Mutating a minibinder against yeast cytosine deaminase

The binder covered a patch of Saccharomyces cerevisiae cytosine deaminase made up of the C-terminal helices, the end of the chain and a neighbouring loop, where exposed proline and phenylalanine rings lie among charged side chains. All structures and outcomes here were computed, so experiments might tell a different story.

Target sequence: MVTGGMASKWDQKGMDIAYEEAALGYKEGGVPIGGCLINNKDGSVLGRGHNMRFQKGSATLHGEISTLENCGRLEGKVYKDTTLYTTLSPCDMCTGAIIMYGIPRCVVGENVNFKSKGEKYLQTRGHEVVVVDDERCKKIMKQFIDERPQDWFEDIGE

Starting binder, 66 residues: SLEAFIKAMKENMSEEEKEAFARYVLRQAREYARRADRLGGSGSSERDRAIAQALYPFLMEIYRLL

Modelled complex:
């Protein structure tokens, strides 16, 4: 079930890439959360990435932050016509990054395995939030949470 | 069903109450996951470990329904 704003012609591409990143992260032994940033005008991929908590020993490189890091240095105006794809509802940290760069649209794979106040806060701040409820994203995240609960709780500050 | 029960319960809760309950449930799930890890696999703690192992996925299912 898709909730929130209107679908875009790039959304299937963006969510496929985000899921591919989540799957790669899982194969590497990490938290299976992926993302990508797409230019809304032409569908070009500005960057893609996945949670690097275990791969790099990082407290901050959640899927969304890793994605933005991999985009490199972009002029502020570039973000203003983009969509951030993420396989899982953003935590507070990642929500802050979306707001800071003025990324107008966030497409979320699922918010069943995790949801914070971030979705609502983004909407309040004028961002469009679309929840795809993607079965692949739900399945791989549930598998990780069931297999490695302490690693998951660590990633969300619990 | 659990799904029907949780749905009915949510209809009587504010957004703040739902969030607080979801956090409470998540913290309980964490505690039972930790308890299962601490208790090991044998001896007098075997029943307590099995209970914790059963409660963890149940609490996560409740969380997912909230």
């Amino acid at each position: 079930m898709v909730t929130g704003g209107m679908a875009s012609k790039w959304d299937q591409k963006g969510m496929d890439i985000a899921y591919e990143e989540a799957a790669l992260g899982y194969k590497e032994g990490g938290v299976p959360i992926g993302g990508c940033l797409i230019n809304n005008k032409d569908g070009s991929v500005l960057g893609r990435g996945h949670n690097m908590r275990f791969q790099k020993g990082s407290a901050t490189l959640h899927g969304e932050i890793s994605t933005l890091e991999n985009c490199g240095r972009l002029e502020g105006k570039v973000y203003k016509d983009t969509t951030l794809y993420t396989t899982l509802s953003p935590c507070d940290m990642c929500t802050g990054a979306i707001i800071m760069y003025g990324i107008p649209r966030c497409v979320v794979g699922e918010n069943v395995n995790f949801k914070s106040k971030g979705e609502k806060y983004l909407q309040t701040r004028g961002h469009e939030v679309v929840v795809v409820d993607d079965e692949r994203c739900k399945k791989i995240m549930k598998q990780f949470i069931d297999e490695r609960p302490q690693d998951w709780f660590e990633d969300i500050g619990e | 069903s659990l799904e029907a029960f949780i749905k009915a319960m949510k209809e009587n809760m504010s957004e703040e109450e739902k969030e607080a309950f979801a956090r409470y449930v998540l913290r309980q799930a964490r505690e039972y996951a930790r308890r299962a890890d601490r208790l090991g696999g044998s001896g007098s703690s075997e029943r307590d470990r099995a209970i914790a192992q059963a409660l963890y996925p149940f609490l996560m299912e409740i969380y997912r329904l909230l």

On the binder's second helix, Leu26 and Arg30 rested against target Phe153, Ala33 met Pro149, and Arg27, Arg30 and Arg34 engaged the terminal Glu158. On its third helix, Tyr56 covered target Pro149 and Phe153, Tyr63 lay against Phe114, and Arg64 reached Val112, Asn113, Lys142 and Asp146.

1. The Arg34Lys and Ser44Ala variant's predicted binding paralleled that of the starting design, which remained the running best. Lys34 gave up arginine's hydrogen bond to the target's Glu158 backbone and only grazed Gln150, suggesting that bond was dispensable. Binder loop position 44 made no lasting contact either way.

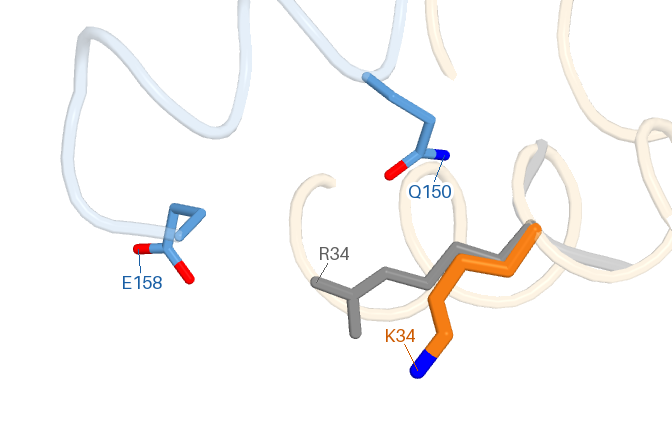
Arg34Lys near target Gln150 and Glu158, with the old side chain gray, the new one orange and target residues blue. Throughout, dashed lines are the polar contacts of just the one model drawn; the discussion ignores those that don't recur across predictions.

2. With Glu19Asp in the second helix, the binder's hold was predicted to tighten, and this became the running best. Both acids merely brushed target Lys117, so the contacts did not explain why the shorter one did better.

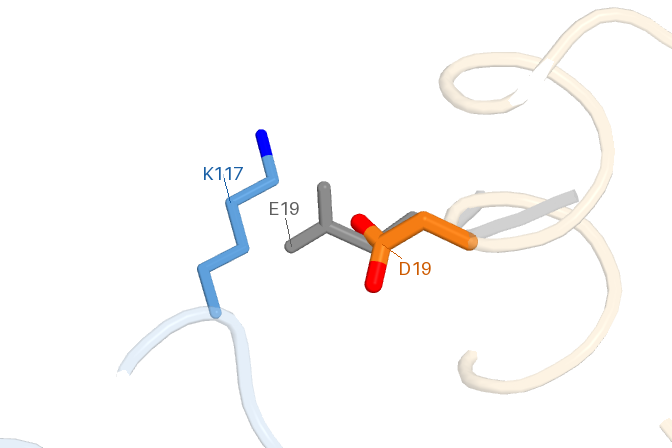
Glu19Asp beside target Lys117.

3. The Ala33Tyr variant was expected to bind about as well as the running best and was not kept. The ring reached target Gln150 as well as Pro149, but binder Tyr56 and Tyr63 lost their hydrogen bonds to the target backbone, perhaps cancelling any gain.

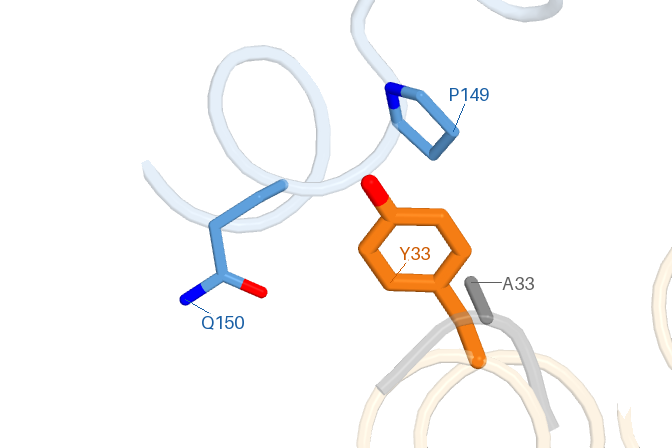
Ala33Tyr with target Pro149 and Gln150.

4. With Arg27Tyr and Tyr56Phe, modelled binding roughly matched the running best, which stayed in place. Position 27 lost a faint contact with target Glu158. Phe56, lacking a hydroxyl, dropped the hydrogen bond to the target's Ile145 backbone but still covered Pro149 and Phe153, suggesting the ring was the useful part.

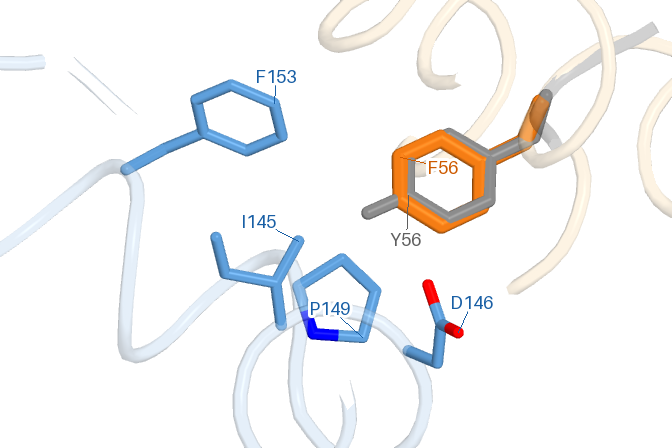
Tyr56Phe among target Ile145, Asp146, Pro149 and Phe153.

5. With Arg30Lys alone, the computed hold probably loosened, and the mutation was set aside. Lysine preserved the contacts with target Phe153 and Glu158. Farther away, binder Tyr63 let go of target Phe114 and Lys115, a possible but uncertain cause.

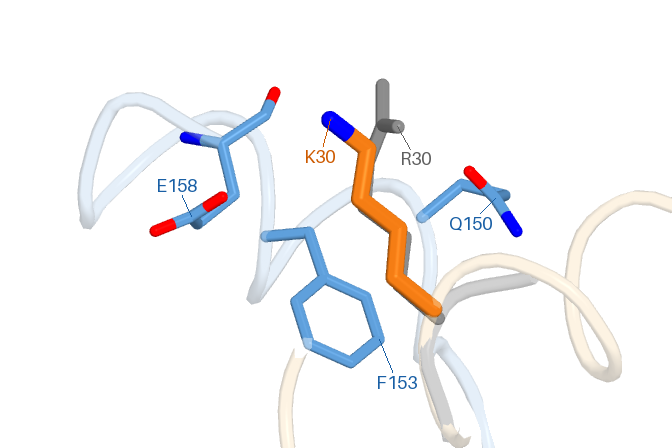
Arg30Lys with target Gln150, Phe153 and Glu158.

6. The Ala33Ser and Tyr56Phe variant was expected to bind more tightly than the running best, and replaced it. Ser33 stayed against target Pro149 and added a hydrogen bond to Gln150, while Phe56 again kept its ring contacts without the Ile145 bond. A small hydroxyl suits a neighbouring amide, but this round could not apportion the credit.

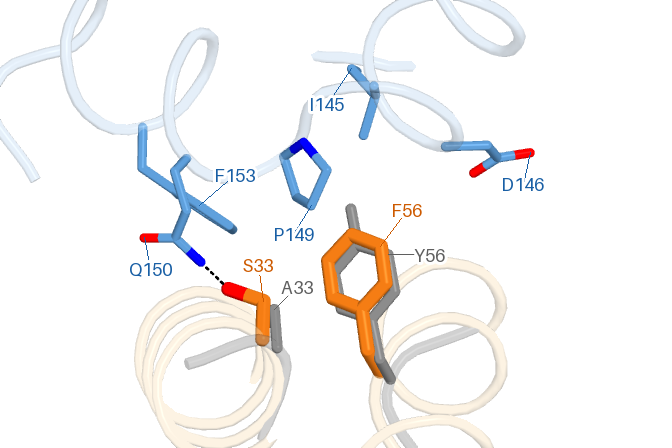
Ala33Ser and Tyr56Phe with target Ile145, Pro149, Gln150 and Phe153.

7. The Arg30Lys and Pro57Leu variant outperformed the running best in predicted binding, and both mutations were carried forward. Lys30 retained contact with target Phe153 and the salt bridge to Glu158, though not the backbone hydrogen bond. Leu57 reached target Asp146, which proline had not, and binder Glu61 paired with target Lys142. Removing a proline may also have steadied the third helix, although Pro57Leu was never tested alone.

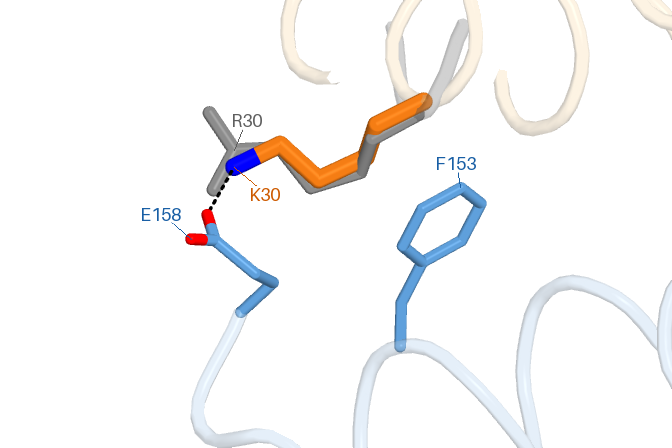
Arg30Lys beside target Phe153 and Glu158.

8. With Ala54Gly in the third helix, the hold was predicted to stay about level, so alanine remained. Neither residue engaged the target. Binder Tyr63 lost its contacts with target Phe114 and Lys115 at no evident cost, which weakened that explanation for round 5.

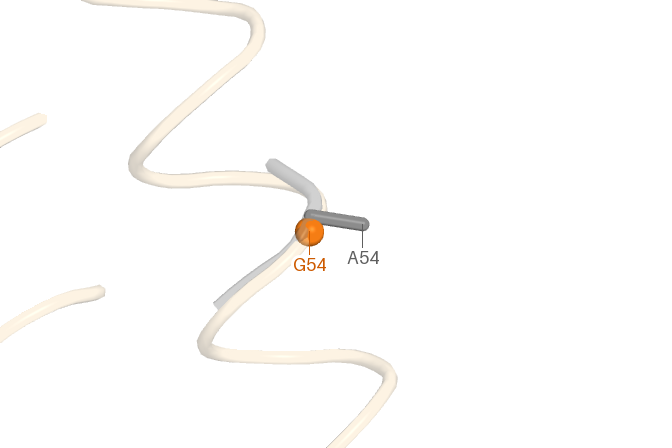
Ala54Gly, with no target residue close enough to draw.

9. The Arg49Gln variant was expected to bind much like the running best and was not adopted. This third-helix position had no stable target contact before or after, so its charge seemed to matter little.

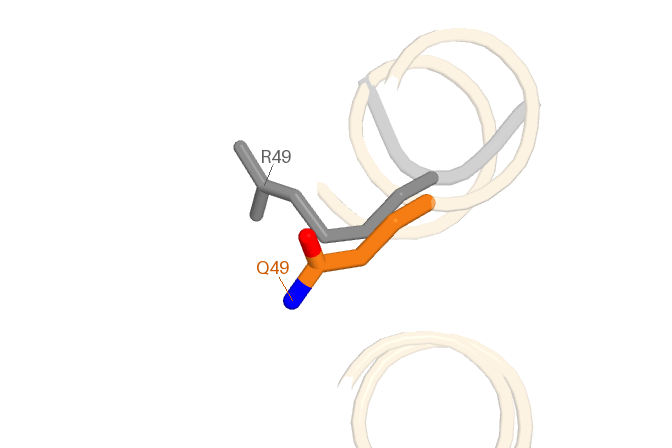
Arg49Gln, with no target residue within drawing range.

10. Predicted binding with Ser33Gln and Leu57Val fell far below the running best. Gln33 touched target Pro149 and Gln150 without serine's hydrogen bond, and Val57 no longer reached Asp146. Binder Lys30 and Glu61 also lost their salt bridges. Valine is shorter than leucine and less suited to helices, but either mutation could have been responsible.

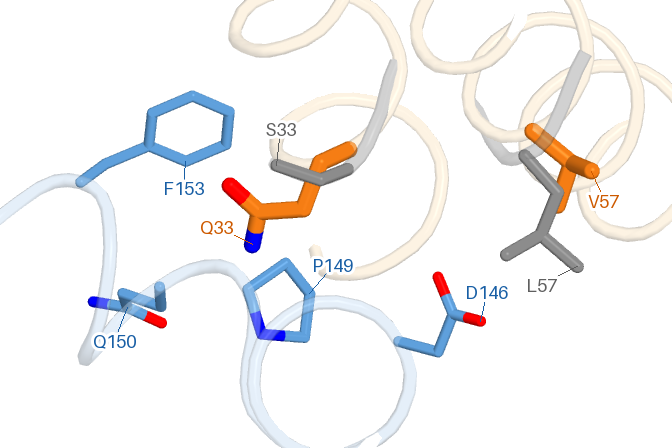
Ser33Gln and Leu57Val with target Asp146, Pro149, Gln150 and Phe153.

11. With Tyr63Leu and Arg64Ile, the hold was predicted to loosen greatly. Tyr63 had contacted target Phe114 and the Lys115 backbone, while Arg64 had hydrogen-bonded to Asn113 and paired with Asp146. Aliphatic side chains cannot supply those polar bonds, a plausible cause, but the variant could not be placed reliably enough to read new contacts.

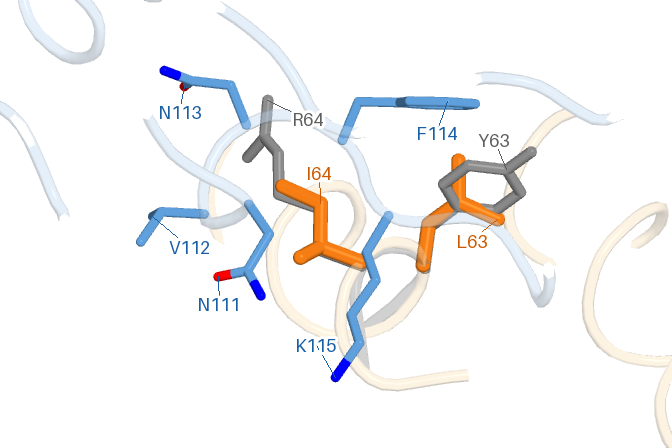
Tyr63Leu and Arg64Ile near target Asn111 through Lys115, with the old binder laid onto the new pose.

12. The Lys30Arg and Ser33Ala variant was expected to bind about as well as the running best, which was retained. Arg30 regained its hydrogen bond to the target's Glu158 backbone, Ala33 lost the one to Gln150, and binder Glu61 parted from target Lys142. Both original residues thus seemed acceptable here.

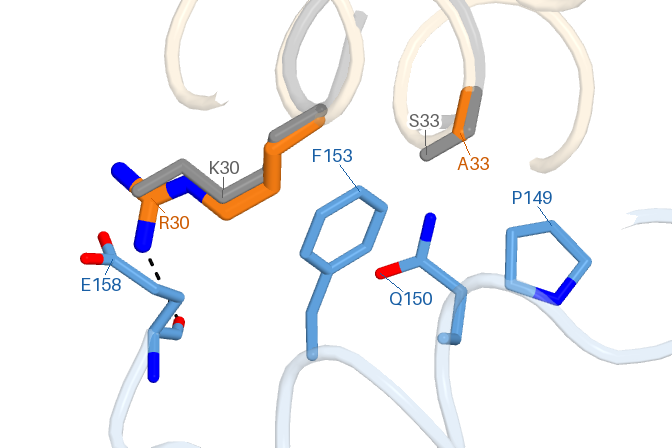
Lys30Arg and Ser33Ala with target Pro149, Gln150, Phe153 and Glu158.

13. The Glu61Val variant underperformed the running best in modelled binding. From the third helix, glutamate had formed a salt bridge with target Lys142 despite the nearby negative Asp146, whereas valine made no lasting contact. That bridge had vanished harmlessly in round 12, so valine's weaker helix preference may have contributed.

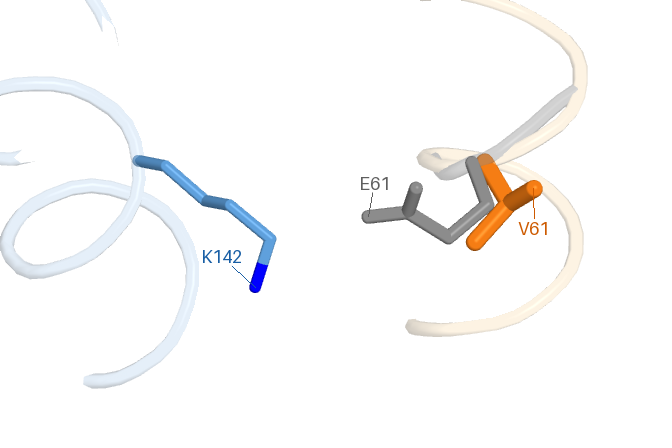
Glu61Val opposite target Lys142.

14. With Ser33Ala alone, the predicted hold was about unchanged, and serine stayed. Alanine still met target Pro149 and hydrogen-bonded to Gln150 through its own backbone. The serine hydroxyl therefore looked unnecessary in this background.

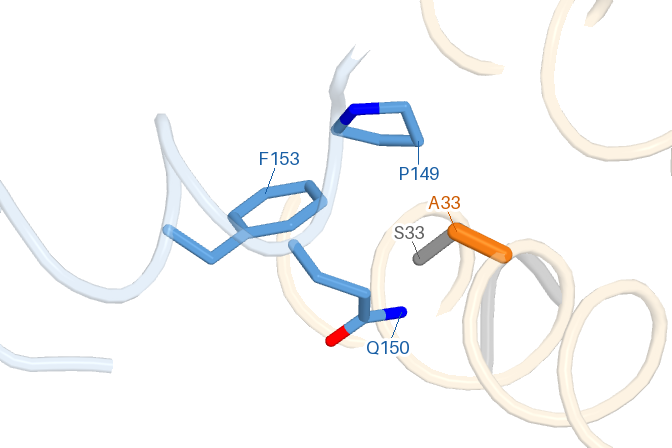
Ser33Ala near target Pro149, Gln150 and Phe153.

15. The Leu66Gln variant was expected to bind far less tightly than the running best. Neither side chain at the binder's last position made steady target contact, yet the binder docked differently. Leucine may have supported the binder's own fold, since direct contacts offered no explanation.

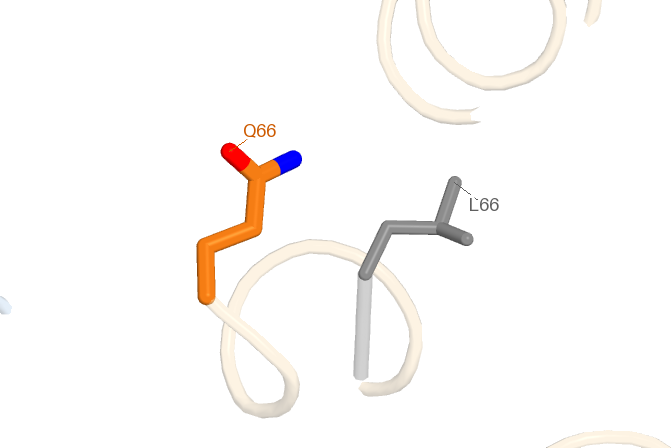
Leu66Gln, with the old binder laid onto the new pose and no target residue close enough to draw.

16. With Arg23Trp and Lys30Val, computed binding trailed the running best by a wide margin. In the second helix, Arg23 had sat near the like-charged target Lys117, while Trp23 met Phe153, Ile156 and Glu158. Val30 touched target Pro149, Gln150 and Phe153 but could not pair with Glu158. The binder shifted and its Ser33, Phe56 and Leu57 each lost a contact, suggesting that new packing displaced a better arrangement.

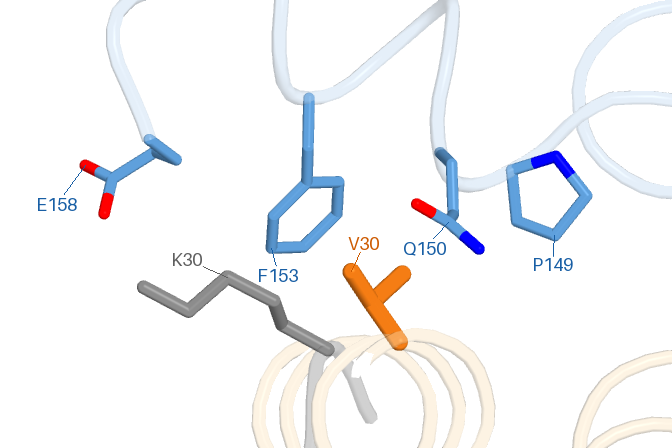
Lys30Val with target Pro149, Gln150, Phe153 and Glu158.

17. With Tyr63Trp, the hold was predicted to loosen. Tryptophan hydrogen-bonded to the target's Asn113 backbone in place of Lys115 and no longer lay against Phe114. The larger ring apparently fitted this loop less well.

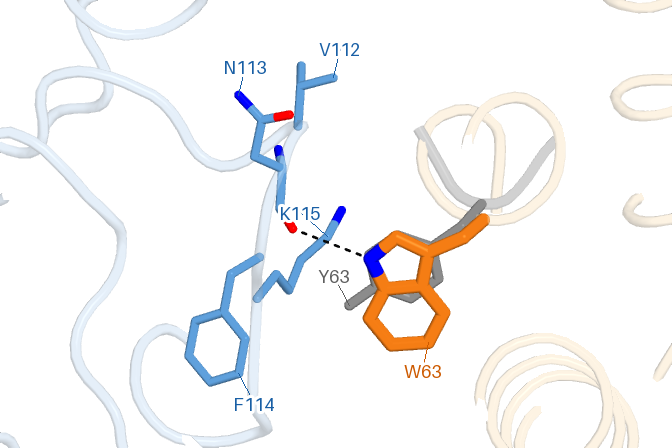
Tyr63Trp beside target Val112, Asn113, Phe114 and Lys115.

The overall best came from round 7 and carried Glu19Asp, Arg30Lys, Ala33Ser, Tyr56Phe and Pro57Leu. It was predicted to bind far better than the start, with moderate confidence in the modelled interface.

Final binder: SLEAFIKAMKENMSEEEKDAFARYVLRQAKEYSRRADRLGGSGSSERDRAIAQALFLFLMEIYRLL

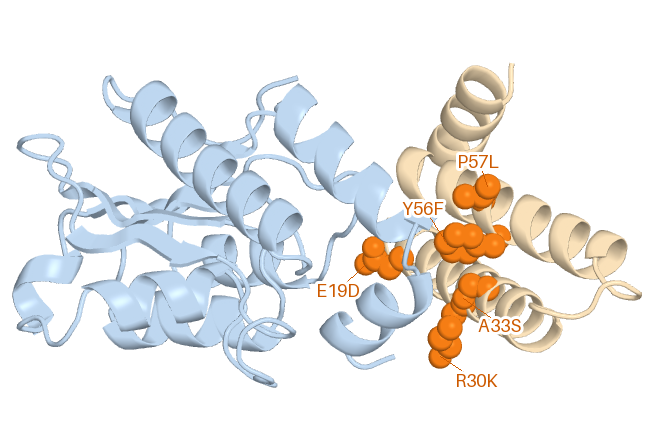
The final complex, with the target pale blue, the binder pale orange and side chains that differ from the start as orange spheres.

The predictions favored a binder that covered target Pro149 and Phe153 with Leu26, an aromatic ring at 56 and the long stem of lysine or arginine at 30, whose charge could pair with target Glu158. Serine or alanine sufficed at binder position 33. Along the third helix, they favored leucine at 57 against target Asp146, glutamate at 61 near Lys142, tyrosine at 63 beside Phe114, and arginine at 64 linking Asn113 and Asp146. Binder Asp19 and Leu66 were also preferred despite little or no target contact.

The changes to avoid, by these predictions, were valine at 61, tryptophan at 63 and glutamine at 66, along with three pairs tested only together: Gln33 with Val57, Leu63 with Ile64, and Trp23 with Val30. Overall, the modelled surface suited a compact hydrophobic centre with charged and hydrogen-bonding side chains kept around it.